# Mutating a minibinder against the UPF0538 protein C2orf76 homolog

The starting design is a helical minibinder of 64 residues that has no reliably predicted position on its target, the UPF0538 protein C2orf76 homolog. All structures and binding effects here are computed, and none has been measured.

Target sequence: MAPEEVTITVRLIRSFEHRNFKPVVYHGVNLDQTVKEFIIFLKQDVPLRTSLPPPFRNYKYDTLKIIHQAHKSKTNELVLSLEDDDRLLLKEDSTLKAAGIASETEIAFFCEEDYKNYKANPISSW

Starting binder: SRARRLAEFFANEMRGEKLSEAEIREYAADAIEIGRERLSPREFRELLRRVEAAVARRRARLRQ

The predicted pose of the binder on its target:
């Protein structure tokens, strides 16, 4: 059976407070790889993407979380939901498939320390 | 202040990075764009002052 490969969107988040994020689309993502392997790939690939400004290329991301897009026309949503971490944070030992990643899934990639700090005091500048 | 917090985020992002002058300008442009869209004129002038100071310090470190 051929490996299942999909297209996904990775939302790079530099700042939750300032809502500083950019999407990157990845084609041909192998769902049989582990989350750990995918994080290593992203850490190596993102710095090489010349279409990204240097702040996005240089920022140190380490953690993935699934983004659910429940509202098609809403524009006032948070950068990333602060709920359901036990379900939506990807565990490094899982495959992408077991973690619930499918075609057209959007995943946030961010710094865990920044996320924890923001959750403790979710001040929006805006 | 919002200008201070944004400027501090900008400065922290550059900390520990080896950046060219062009990259420093890209970091500054990013912070200024965010501030231009979201800050009052008074706050934006404060942001510009703080960003300029941070850029000057980084440029001084690039000098040989």
């Amino acid at each position: 059976m051929a490996p299942e490969e999909v297209t996904i969107t990775v939302r790079l988040i530099r700042s939750f407070e300032h809502r500083n994020f950019k999407p990157v689309v990845y084609h041909g993502v192998n769902l049989d790889q582990t989350v750990k392997e995918f994080i290593i790939f992203l850490k190596q690939d993102v710095p090489l993407r010349t279409s990204l400004p240097p702040p996005f290329r240089n920022y140190k991301y380490d953690t993935l979380k699934i983004i659910h897009q429940a509202h098609k026309s809403k524009t006032n949503e948070l950068v990333l939901s602060l709920e359901d971490d036990d379900r939506l944070l990807l565990k490094e030992d899982s495959t992408l498939k077991a973690a619930g990643i499918a075609s057209e899934t959007e995943i946030a990639f961010f710094c865990e320390e920044d996320y924890k700090n923001y959750k403790a005091n979710p001040i929006s500048s805006w | 202040s919002r200008a201070r917090r944004l400027a501090e985020f900008f400065a922290n992002e550059m900390r520990g990075e080896k950046l060219s002058e062009a990259e420093i300008r890209e970091y500054a442009a990013d912070a200024i764009e965010i501030g231009r869209e979201r800050l009052s004129p008074r706050e934006f002038r404060e942001l510009l002052r703080r960003v300029e100071a941070a850029v000057a310090r980084r440029r001084a470190r690039l000098r040989q």

Each candidate carries one binder mutation and is compared with the running best, initially the starting design.

## Arg5Val

Binder Arg5, in the first helix, has no dependable contacts to go by. What does valine do here?

Prediction: The effect is negative. The binder's placement remains uncertain, so contacts cannot explain why.

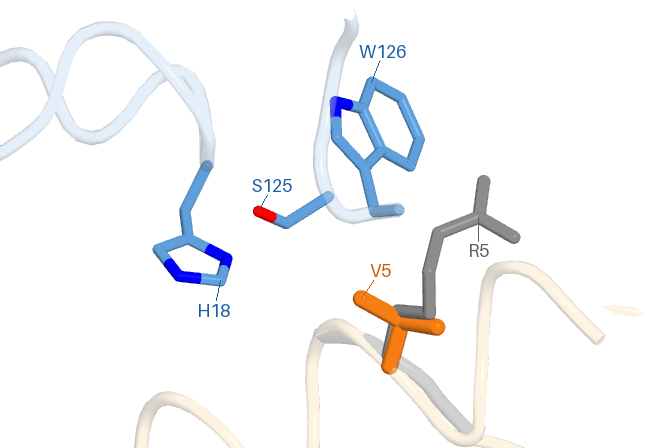
Arg5Val near target His18, Ser125 and Trp126, with the old binder overlaid on the new pose (old side chain gray, new orange, target residues blue). Dashes in these pictures mark polar contacts in a single prediction; the text counts only contacts that most of the models share.

## Phe9His

Binder Phe9, on the same helix, also lacks assigned partners. What if its ring becomes the more polar histidine?

Prediction: The mutation destabilizes the complex. No clear pose emerges, and lost hydrophobic surface is only a possible reason.

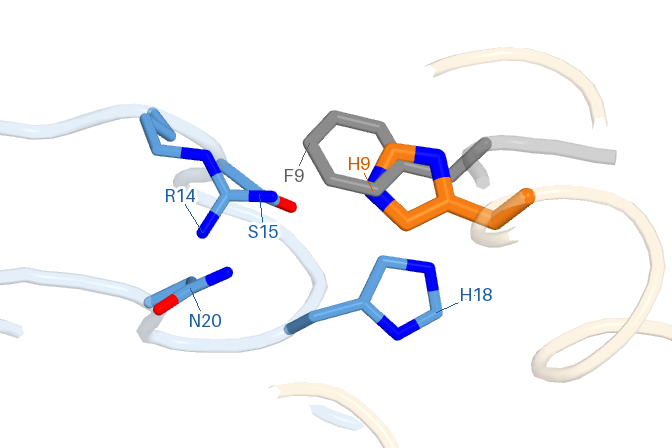
Phe9His with target Arg14, Ser15, His18 and Asn20.

## Glu13Asp

The contacts of Glu13, further along the first helix, are likewise unknown. Does shortening it by one carbon matter?

Prediction: The effect is strongly positive, and this candidate becomes the running best. The binder now has a defined pose, with Asp13 forming a salt bridge to target Arg14 and resting against Tyr59. The shorter side chain may be easier to accommodate.

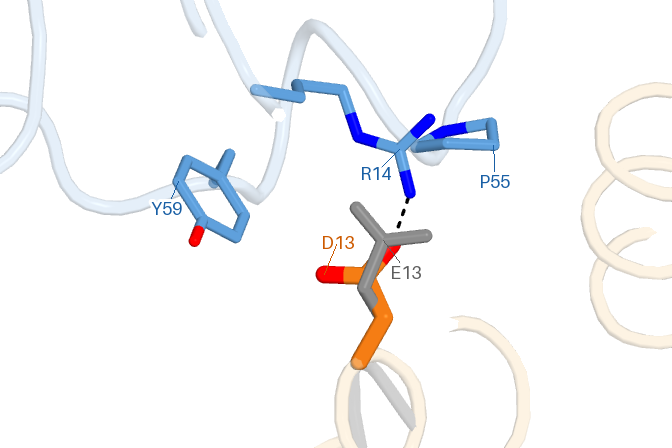
Glu13Asp with target Arg14, Pro55 and Tyr59.

## Leu6Asn

Leu6, in the first helix, lies against target His18. How does a polar amide compare?

Prediction: The effect is negative. Asn6 hydrogen-bonds to target His18, Trp126 and the Ser125 backbone, but the binder shifts. Among other rearrangements, binder Arg5 trades its salt bridge to target Glu17 for a backbone hydrogen bond. The new bonds apparently do not repay what is lost.

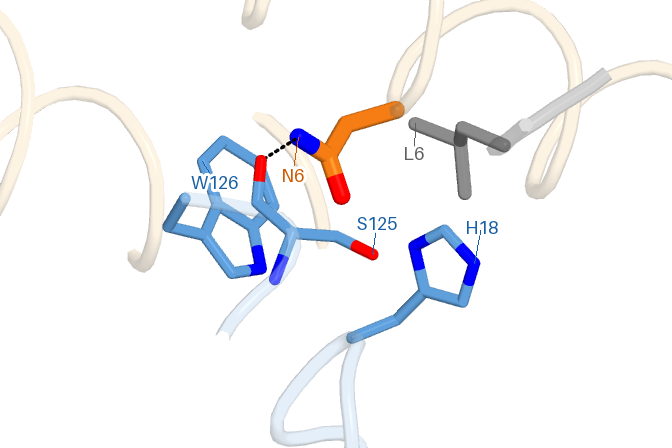
Leu6Asn with target His18, Ser125 and Trp126.

## Asp13Ala

Binder Asp13 pairs with target Arg14 and touches Tyr59. What happens when only a methyl group remains?

Prediction: Alanine stabilizes the complex and is carried forward. It just grazes Arg14, while binder Ile34 gains contact with target His18 and binder Arg2 leaves target Ser125. With alanine ahead of aspartate, and aspartate ahead of glutamate, small size seems to matter more than the salt bridge.

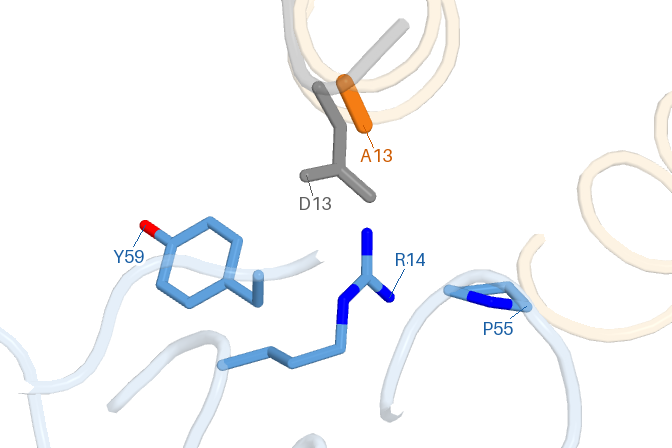
Asp13Ala with target Arg14, Pro55 and Tyr59.

## Glu17His

The binder's own Glu17, in a loop, only brushes target Asn58. What does histidine change?

Prediction: The effect is about neutral, and the running best keeps glutamate. His17 settles against Asn58, but this contact appears to add little.

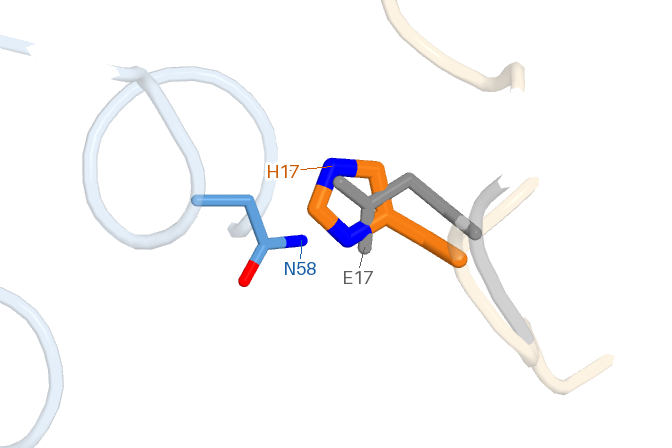
Glu17His with target Asn58.

## Tyr27Arg

Tyr27, in the second helix, covers target Pro54 and Pro55 and hydrogen-bonds to Asn58. How does arginine fare?

Prediction: It greatly destabilizes the complex, and the binder can no longer be placed reliably. Aromatic rings stack well on prolines, which a flexible, charged chain probably cannot imitate.

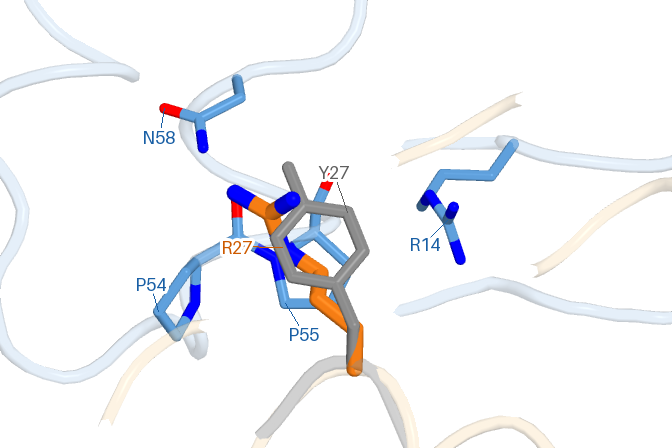
Tyr27Arg overlaid on the earlier pose, with target Arg14, Pro54, Pro55 and Asn58.

## Phe9Arg

Binder Phe9 now nestles against target Arg14, Ser15 and His18. What follows if it becomes arginine?

Prediction: The effect is strongly negative. The pose becomes uncertain, plausibly because ring packing is lost and a positive charge arrives beside Arg14.

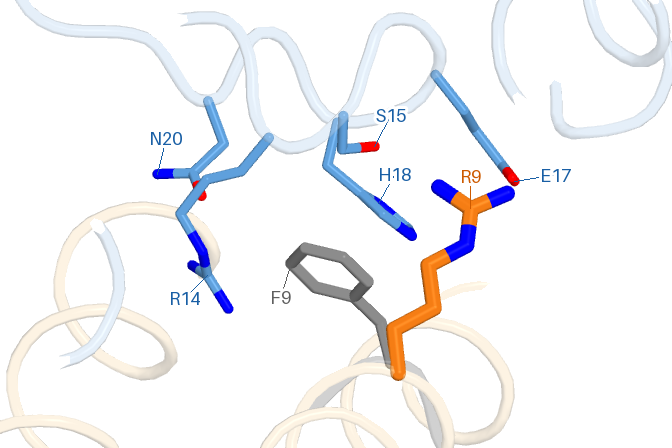
Phe9Arg overlaid on the earlier pose, with target Arg14, Ser15, Glu17, His18 and Asn20.

## Arg38Leu

Arg38, in the second helix, touches target His18, Arg19 and Trp126, close to the like charge of Arg19. What does uncharged leucine do?

Prediction: The complex is strongly destabilized, with no dependable pose. Arginine's reach or polarity may outweigh any repulsion.

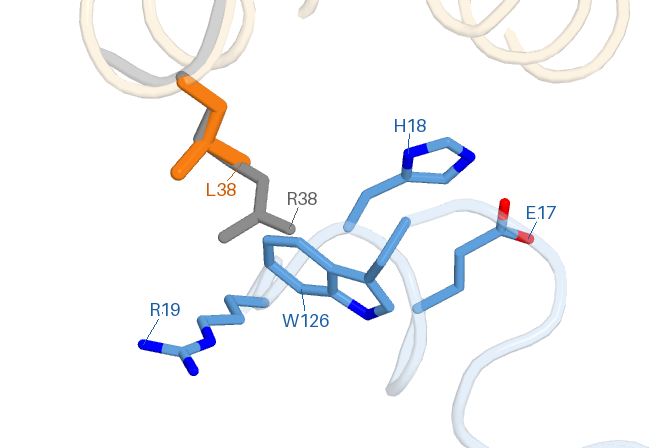
Arg38Leu overlaid on the earlier pose, with target Glu17, His18, Arg19 and Trp126.

## Arg38Phe

Suppose an aromatic ring takes the place of binder Arg38 against target His18, Arg19 and Trp126. What then?

Prediction: The effect is large and negative. Phe38 keeps only the Trp126 contact, suggesting that a rigid ring cannot follow the surface as arginine does.

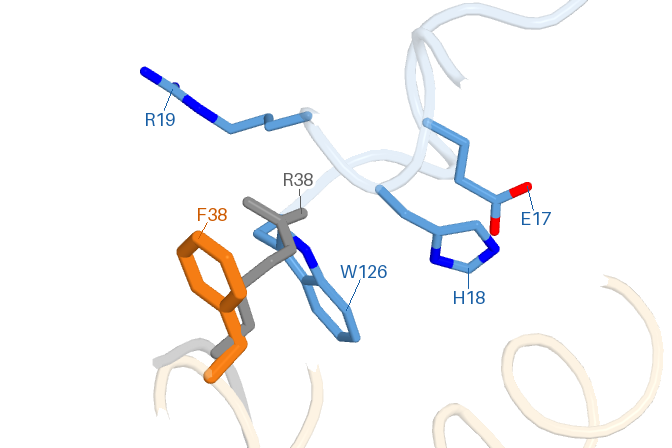
Arg38Phe with target Glu17, His18, Arg19 and Trp126.

## Asp30Glu

Asp30, in the second helix, forms a salt bridge with target Arg14 and a hydrogen bond with Asn20. What does an extra carbon do?

Prediction: The effect is positive, giving a new running best. Glu30 keeps the Asn20 bond and reaches target Pro55 and Phe56. That packing seems to outweigh losing both the salt bridge and binder Ile34's contact with target His18.

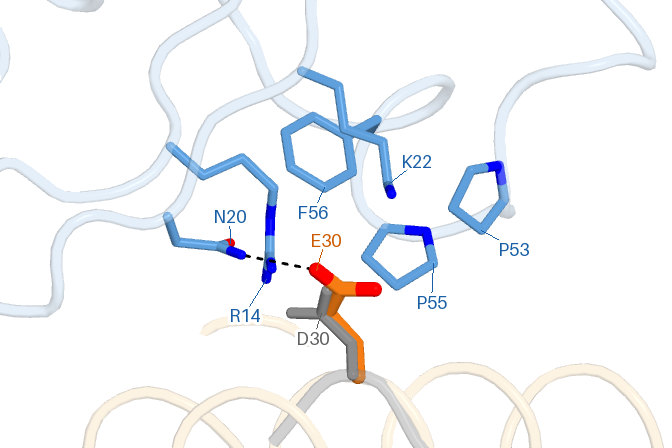
Asp30Glu with target Arg14, Asn20, Lys22, Pro53, Pro55 and Phe56.

## Ile34Leu

One helical turn along, Ile34 leans on target Asn20. Is its isomer leucine equivalent?

Prediction: The swap strongly destabilizes the complex. Leu34 still touches Asn20, and binder Arg38 gains hydrogen bonds to the backbone of target His18 and Arg19, so the contacts do not explain the result.

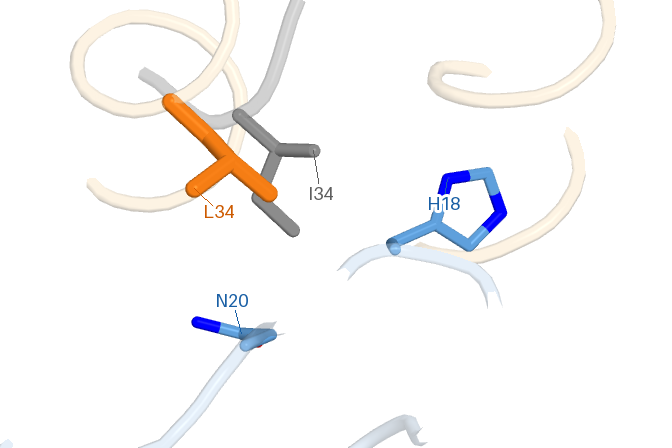
Ile34Leu with target His18 and Asn20.

## Phe9Asn

Binder Phe9's partners, target Arg14, Ser15 and His18, are all polar. How does asparagine suit them?

Prediction: The effect is strongly negative, leaving no trustworthy pose. Even polar residues offer surfaces for a ring to cover, and asparagine is probably too small and polar for that job.

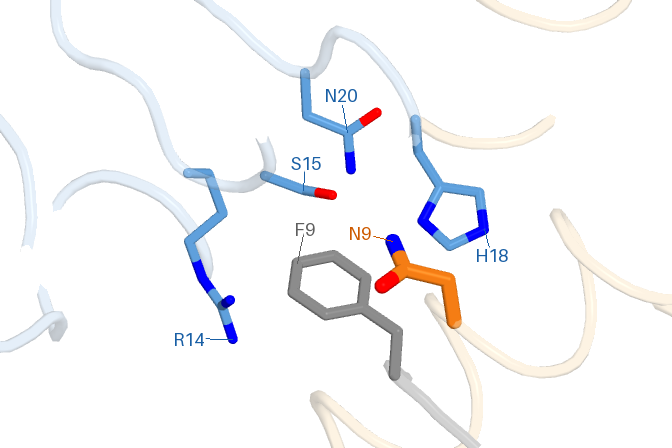
Phe9Asn with target Arg14, Ser15, His18 and Asn20.

## Leu6His

Binder Leu6 still rests on target His18. What if histidine meets histidine?

Prediction: This candidate greatly destabilizes the complex, and its placement is unclear. Together with the asparagine result, this suggests that the position prefers a nonpolar side chain.

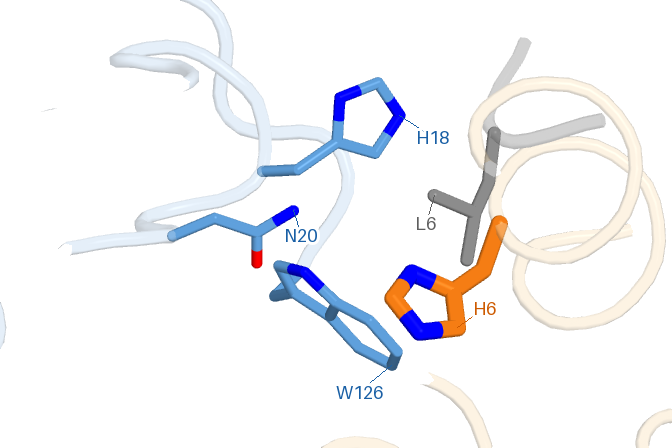
Leu6His with target His18, Asn20 and Trp126.

## Phe9Trp

What does a larger ring do where binder Phe9 meets target Arg14, Ser15 and His18?

Prediction: The effect is negative. Trp9 keeps those partners and adds target Asn20, while binder Glu30 gains a salt bridge to target Arg14 and binder Arg5 bonds to the target's Ser125 backbone. These gains do not explain the decline, though the extra bulk may strain the fit.

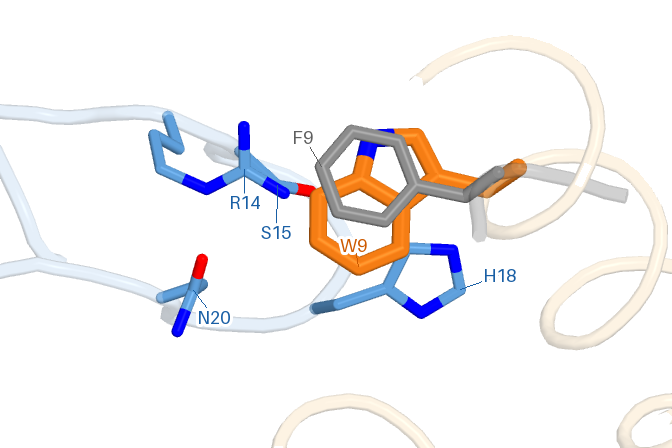
Phe9Trp with target Arg14, Ser15, His18 and Asn20.

## Arg5Leu

In the running best, binder Arg5 forms a salt bridge with target Glu17. How does leucine compare?

Prediction: A large destabilization follows, and the pose is no longer well defined. Leucine cannot pair with the target's charge, a likely cause.

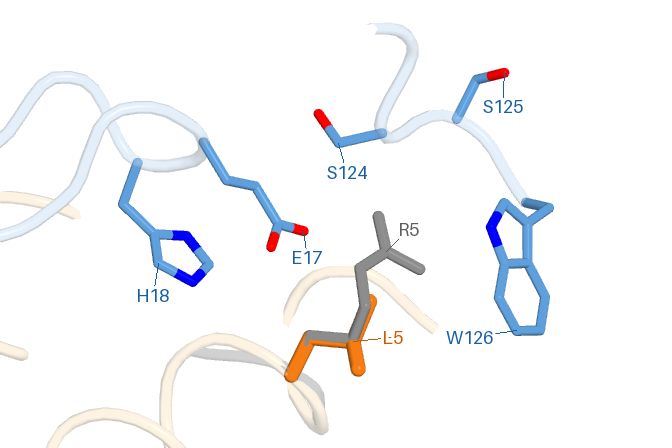
Arg5Leu overlaid on the earlier pose, with target Glu17, His18, Ser124, Ser125 and Trp126.

## Arg38Asp

Binder Arg38 now hydrogen-bonds to the backbone of target Glu17 and touches His18 and the positive Arg19. What does reversing its charge do?

Prediction: The effect is negative. Asp38 forms a salt bridge with Arg19 but gives up the backbone bond and the packing, which together are probably worth more.

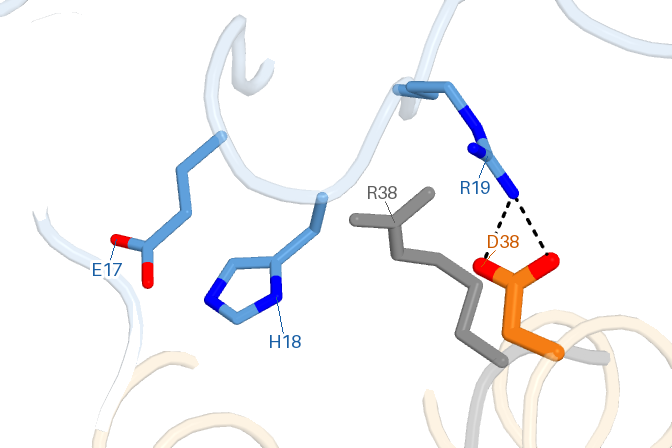
Arg38Asp with target Glu17, His18 and Arg19.

## Ile34Tyr

Binder Ile34 touches only target Asn20. What does tyrosine, with its ring and hydroxyl, make of this spot?

Prediction: It strongly destabilizes the complex, and no reliable pose remains. Bulk may contribute, but the leucine result suggests that isoleucine's particular shape matters too.

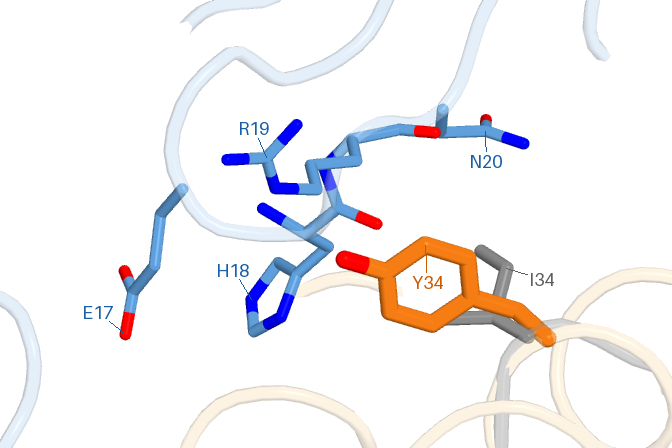
Ile34Tyr overlaid on the earlier pose, with target Glu17, His18, Arg19 and Asn20.

## Phe9Arg alongside Glu30

Binder Phe9 still contacts target Arg14, Ser15 and His18. How does arginine fare here now that the binder carries Glu30?

Prediction: The effect is again strongly negative, with the binder's position unresolved. Glu30 apparently does not offset losing the ring and placing a positive charge near Arg14.

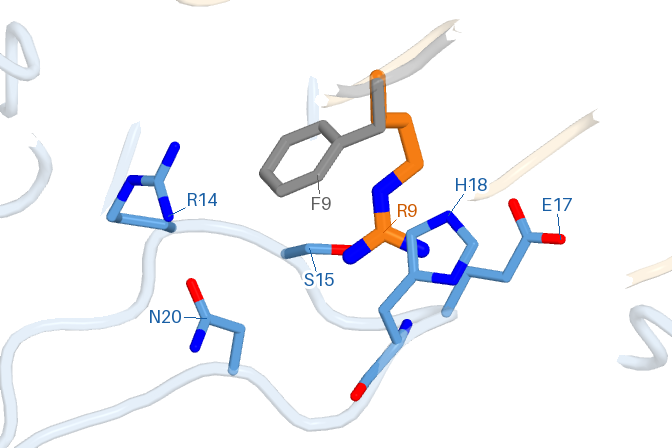
Phe9Arg overlaid on the earlier pose, with target Arg14, Ser15, Glu17, His18 and Asn20.

## Glu13Ala+Asp30Glu

The overall best design carries Glu13Ala+Asp30Glu, with position 13 reached by way of aspartate. It is predicted to form a far more stable complex than the starting design, with a confidently modelled interface.

Final binder: SRARRLAEFFANAMRGEKLSEAEIREYAAEAIEIGRERLSPREFRELLRRVEAAVARRRARLRQ

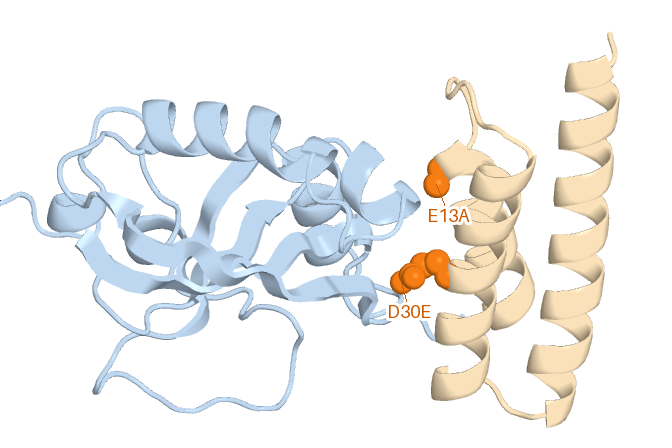
The final complex, with the target pale blue, the binder pale orange and the Glu13Ala+Asp30Glu side chains as orange spheres.

What, then, does this target want? On the binder's first helix, the predictions favor a positive Arg5 paired with target Glu17, a nonpolar Leu6 on target His18, and the ring of Phe9 against target Arg14, Ser15 and His18. Position 13 does best when small.

On the second helix, they favor aromatic Tyr27 over target Pro54 and Pro55, and Glu30, long enough to span target Asn20, Pro55 and Phe56. They also favor branched Ile34 on target Asn20 and the long, polar Arg38 along target Glu17 to Arg19. Binder Glu23 and Glu26 touch target Pro54 but are untested.

The predictions argue against polar replacements at binder positions 6 and 9, arginine at 27, and hydrophobic replacements for Arg5 or Arg38. Extra contacts alone are a poor guide: Phe9Trp and Ile34Leu both add them, yet both are predicted to destabilize the complex.